Target, an S41 family peptidase from Streptococcus: MTKLSGGKHSYFYTPKEFKTSQKEESRLPVIKNENDIPYLKLPPFMGNEKEAKAYRTMLHQALTKETYKRVIVDFENNSGGNMYPMIGGLAAILPNGTLFQFEYANGQKIGTTLSQILASKQTEEKNSSKTIPIAILVNGNTASSGEMTTLAFKGLPNVKIFGKPTAGYTTGNMVYSLYDGATIQLTVSRIIDRKGNRYENTPIEPDIATTTPLNDARTWLQEQMSK

Starting minibinder, 79 residues: SPEELLRKSREVAERALDAILDWLQENPDFPSAQVIMRIYRQPDGSYIADLEPIGVSGARQRFYFDPAIELVRDESLAN

The binder's first helix lies across target Tyr104 and Tyr176, the following loop meets target Met83, Tyr84 and Phe102, and its first strand runs beside target Met174 to Ser177. All structures and binding changes are computed, and none is confirmed by measurement. Each variant is compared with the template, the best design so far.

Problem: What happens on mutating binder serine 57 to glutamate?

Solution: The mutation is predicted to be neutral and is not kept. This loop serine hydrogen bonds to target Glu49. Glutamate packs there and bonds through its backbone, but like-charge repulsion may cancel any gain.

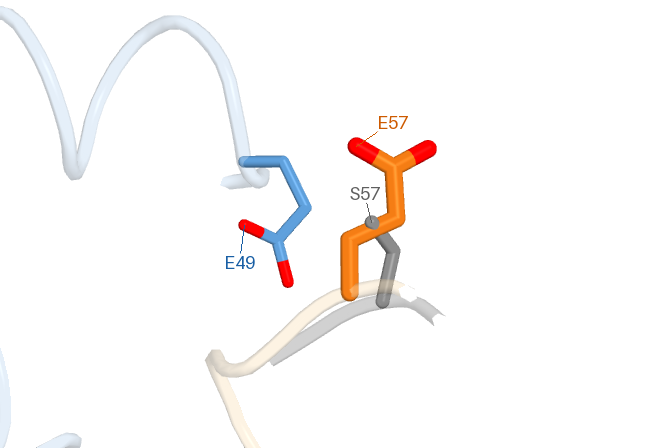
Serine 57 to glutamate beside target Glu49, with the old side chain gray, the new one orange and target residues blue. Throughout, dashed lines are the polar contacts of just the one model drawn; the text counts only contacts that most of the models share.

Problem: What about arginine 10 to isoleucine with arginine 38 to aspartate?

Solution: The pair is predicted to be tolerated, without gain, so the template stands. Helix position 10 loosens its contact with target Leu186. Strand position 38 loses its hydrogen bond to target Ser177, while binder Ile39 gains a backbone bond there, perhaps compensating.

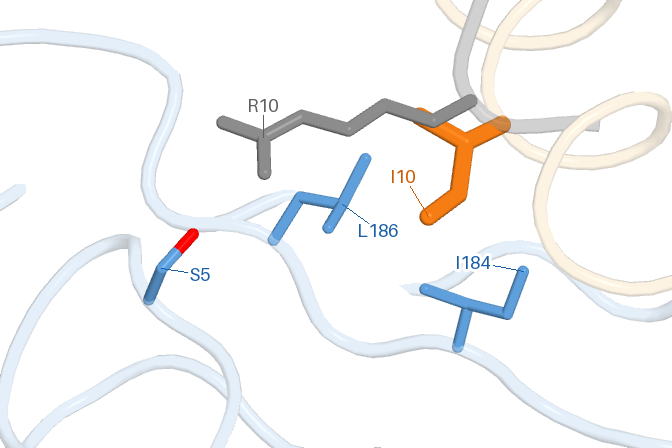
Arginine 10 to isoleucine, with target Ile184 and Leu186.

Problem: How does alanine 59 to isoleucine fare?

Solution: This variant is predicted to bind far worse and is dropped. Neither residue steadily touches the target, so direct contacts do not explain it. The loop may accommodate a branched side chain poorly.

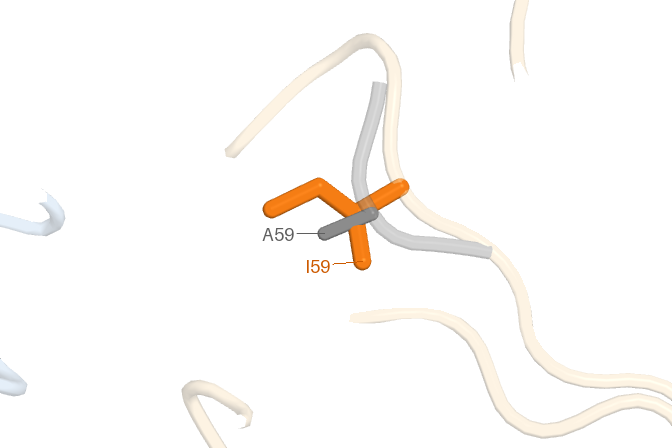
Alanine 59 to isoleucine, with no target residue close enough to draw.

Problem: What follows from valine 35 to leucine plus isoleucine 36 to arginine?

Solution: The variant is a better predicted binder and becomes the template. These strand positions still rest against target Met174 and Val175, respectively, and Leu35 adds a backbone hydrogen bond with Val175. Improved strand pairing may outweigh bonds lost elsewhere, though neither mutation can be credited alone.

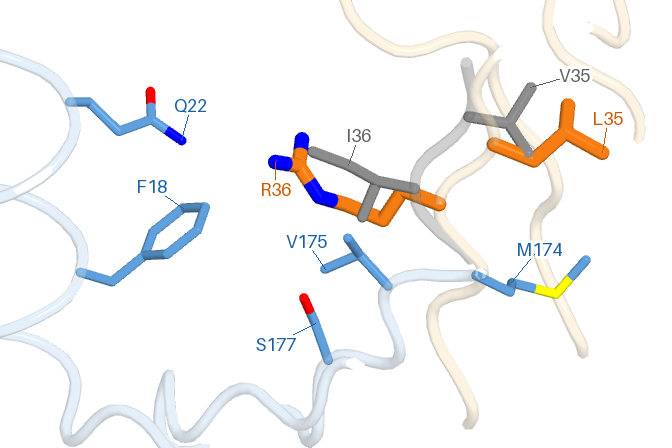
Valine 35 to leucine and isoleucine 36 to arginine, with target Met174, Val175 and Ser177.

Problem: What do leucine 5 to arginine, arginine 38 to aspartate and arginine 41 to lysine do together?

Solution: They are predicted to be advantageous, and all are carried forward. In the helix, Arg5 only grazes target Asp180. Along the strand, Asp38 sits closer against target Ser177, Lys41 gains contact with target Tyr179, and binder Ile39 bonds to that tyrosine's backbone. Longer strand pairing plausibly explains the joint gain.

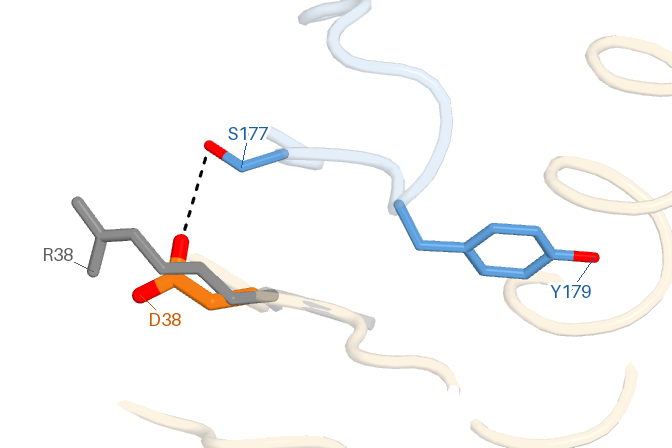
Arginine 38 to aspartate, with target Ser177 and Tyr179.

Problem: What of proline 31 to tyrosine, serine 32 to leucine and methionine 37 to leucine?

Solution: The set is predicted to be severely damaging and is discarded. In the template, loop residues Pro31 and Ser32 brush the target, while Met37 lies against target Met174 and Tyr176. The variant cannot be placed reliably, leaving the cause unresolved.

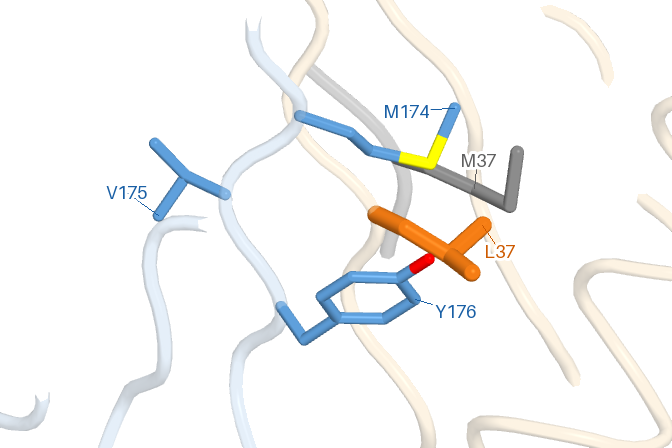
Methionine 37 to leucine, with target Met174, Val175 and Tyr176.

Problem: How does binding respond to proline 31 to glutamate with tyrosine 47 to leucine?

Solution: This is a much poorer predicted binder, and the template stays. Position 31 still only skims target Tyr84 and Gln116, while position 47, in the second strand, loses its contact with target Tyr179. Lost aromatic packing or lost proline rigidity could be responsible.

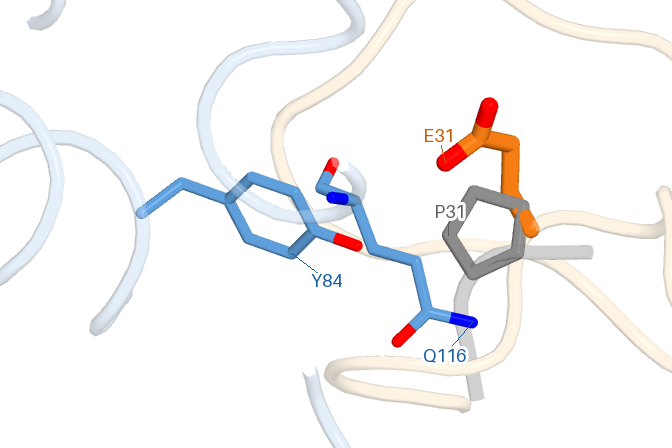
Proline 31 to glutamate, with target Tyr84 and Gln116.

Problem: What results from serine 32 to histidine, alanine 33 to glutamate and serine 57 to histidine?

Solution: These loop mutations are predicted to be strongly deleterious and are not kept. His32 gains a hydrogen bond to target Thr112, and Glu33 to target Met83 and Ser145. However, binder Gln34 loses its hold on target Met83 and Tyr84, and position 57 its bond to target Glu49. Displacing Gln34 or burying a charge may cost more than the new bonds return.

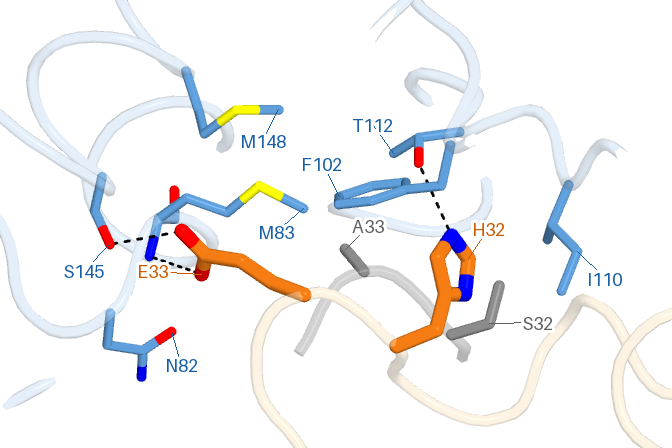
Alanine 33 to glutamate and serine 32 to histidine, with target Met83, Phe102, Thr112 and Ser145.

Problem: What about leucine 17 to alanine, glutamine 34 to histidine and aspartate 38 to asparagine?

Solution: Predicted to bind far worse, the variant is set aside. The template's Leu17 contacts target Met174 and Val188, its Gln34 target Met83 and Tyr84, and its Asp38 target Ser177. Helix, loop and strand all change, and without a dependable model of the complex no single cause emerges.

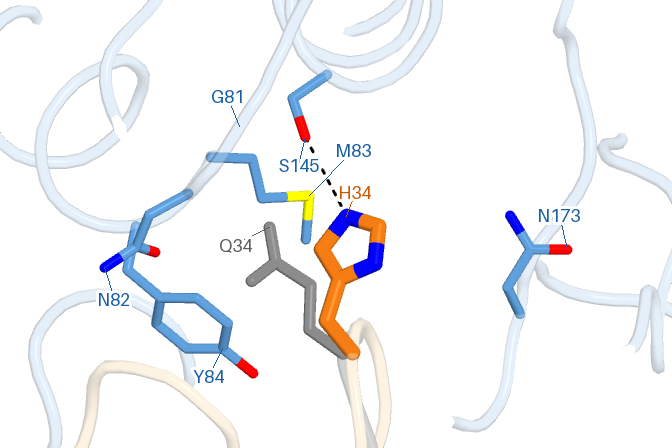
Glutamine 34 to histidine, with target Asn82, Met83, Tyr84 and Ser145.

Problem: How do valine 12 to lysine and lysine 41 to valine fare?

Solution: The pair is predicted to be damaging and is dropped. Both original residues touch target Tyr179, from helix and strand, and neither replacement does. Binder Ile39 also loses its backbone bond there, suggesting that enclosing this tyrosine matters.

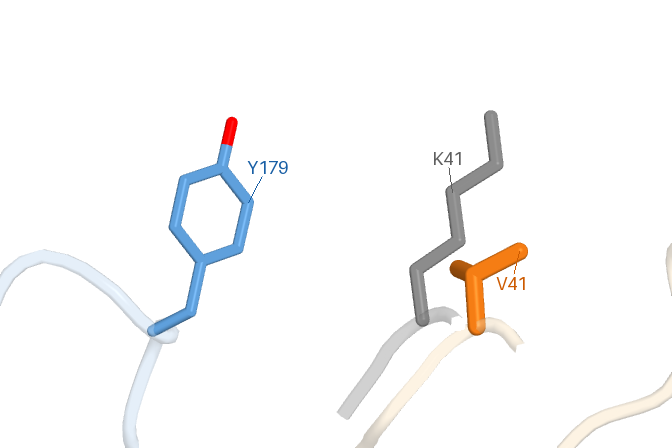
Lysine 41 to valine, with target Tyr179.

Problem: What happens with alanine 13 to glutamate plus leucine 21 to methionine?

Solution: A far poorer predicted binder results, so the template stands. The original helix residues rest on target Tyr176 and Tyr104, respectively. Glutamate may fit badly against an aromatic ring, or methionine may pack less well, but the variant's placement is too uncertain to tell.

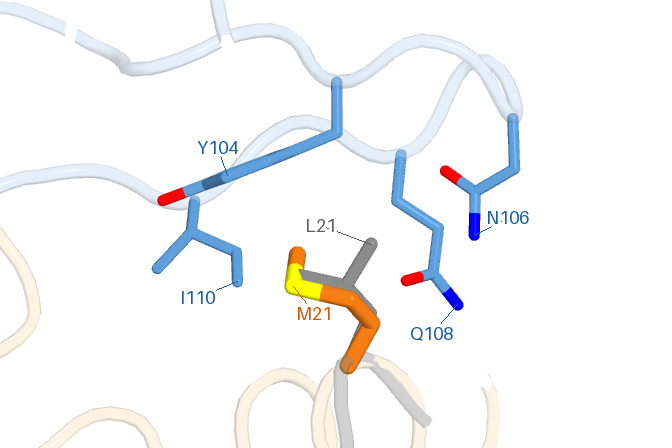
Leucine 21 to methionine, with target Tyr104 and Ile110.

Problem: What is the effect of leucine 6 to glutamate?

Solution: It is predicted to be neutral and is not adopted. This helix position trades contact with target Phe12 for a like charge near target Asp180. New hydrogen bonds from binder Arg5 and Ser9 to target Tyr179 and Asp180 may offset that.

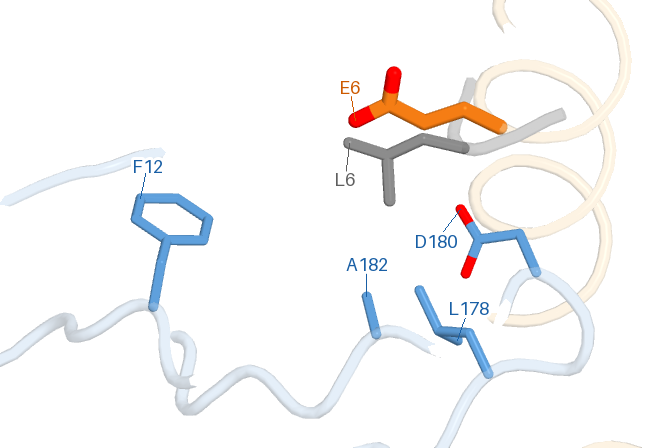
Leucine 6 to glutamate, with target Phe12 and Asp180.

Problem: How does valine 56 to leucine fare?

Solution: The mutation is predicted to be beneficial and joins the template. Both side chains lean on target Tyr84, but leucine's longer reach from this loop may settle the region. Elsewhere, binder Leu24 gains packing with target Ile110, and binder Phe30 and Ser32 gain hydrogen bonds to target Gln116 and Gly111.

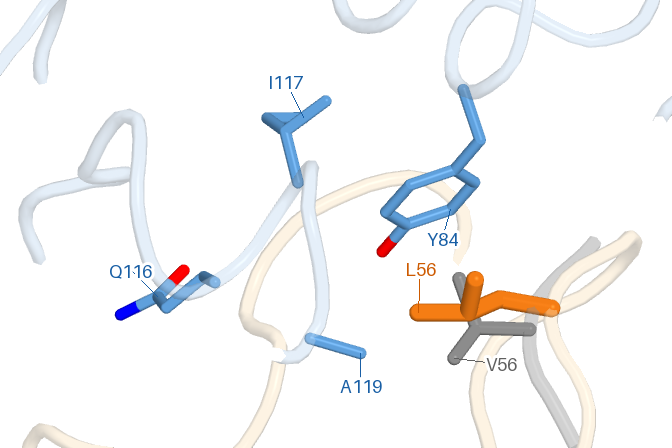
Valine 56 to leucine, with target Tyr84, Gln116 and Ile117.

Problem: What does aspartate 18 to isoleucine do?

Solution: It is predicted to be tolerated, with no advantage, and the template is unchanged. Either residue makes only glancing contact near target Gln108, so this helix position probably contributes little.

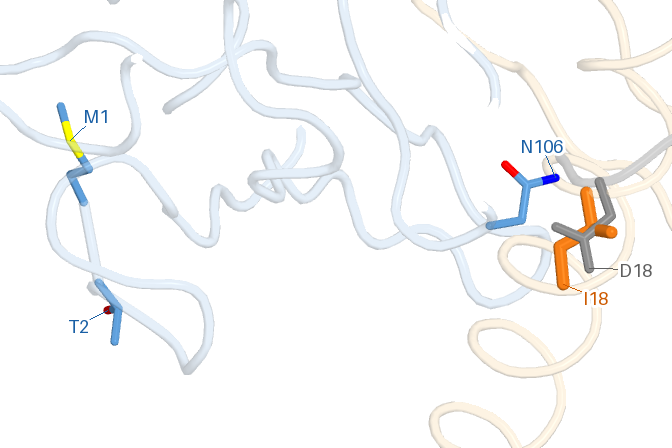
Aspartate 18 to isoleucine, with target Met1, Thr2 and Asn106.

Problem: What comes of alanine 33 to leucine?

Solution: The variant is predicted to bind worse and is not kept. Leucine retains the loop's contacts with target Met83 and Phe102 and adds packing with target Tyr84, Phe100 and Ile117. Yet binder Gln34 loses its hydrogen bond to target Ser145, as do binder Arg36 and Asp38 to target Ser177. The extra bulk may shift the adjoining strand.

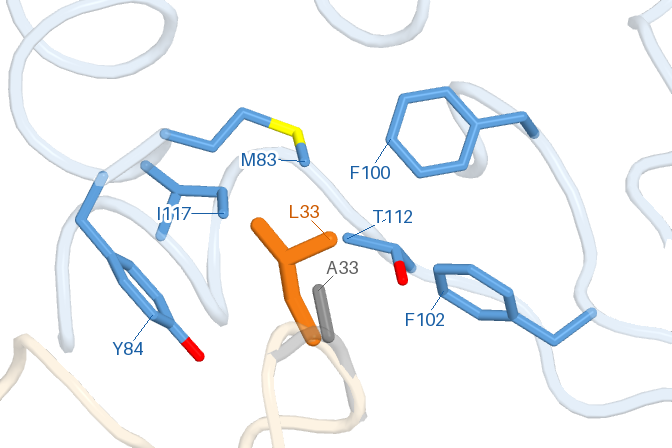
Alanine 33 to leucine, with target Met83, Tyr84, Phe100, Phe102 and Ile117.

The best design carries leucine 5 to arginine, valine 35 to leucine, isoleucine 36 to arginine, arginine 38 to aspartate, arginine 41 to lysine and valine 56 to leucine. It is predicted to bind far better than the start, with a confidently modelled interface.

Final sequence: SPEERLRKSREVAERALDAILDWLQENPDFPSAQLRMDIYKQPDGSYIADLEPIGLSGARQRFYFDPAIELVRDESLAN

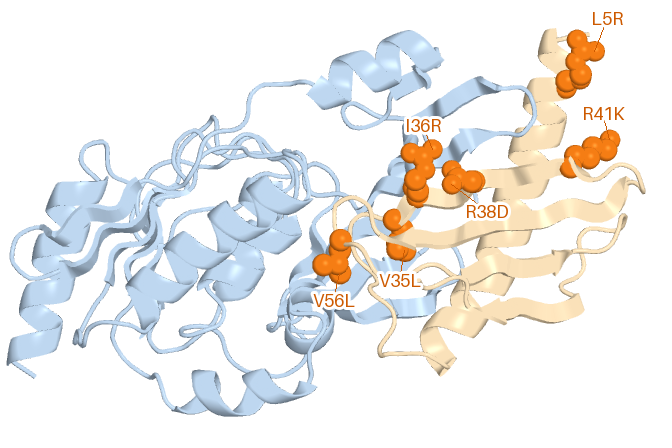
The final complex, with the target pale blue, the binder pale orange and side chains that differ from the start as orange spheres.

The predictions favor a binder strand whose backbone pairs with target Val175, Ser177 and Tyr179, with hydrophobic residues at binder positions 35 and 37 covering target Met174. They favor surrounding target Tyr179 with binder Val12, Lys41 and Tyr47, and leucine over valine at 56 against target Tyr84, the only gain traced to a single mutation. The best design also keeps nonpolar Ala13, Leu17 and Leu21 on its helix, and Pro31, a small Ala33 and a hydrogen-bonding Gln34 in its loop, although most of that evidence comes from combined mutations.

The predictions argue against bulk at binder position 33, probably charge there too, isoleucine at 59, and uncovering target Tyr179. Glutamates placed beside target Glu49 or Asp180 bring no predicted gain, and extra local contacts appear not to pay when neighboring hydrogen bonds are lost.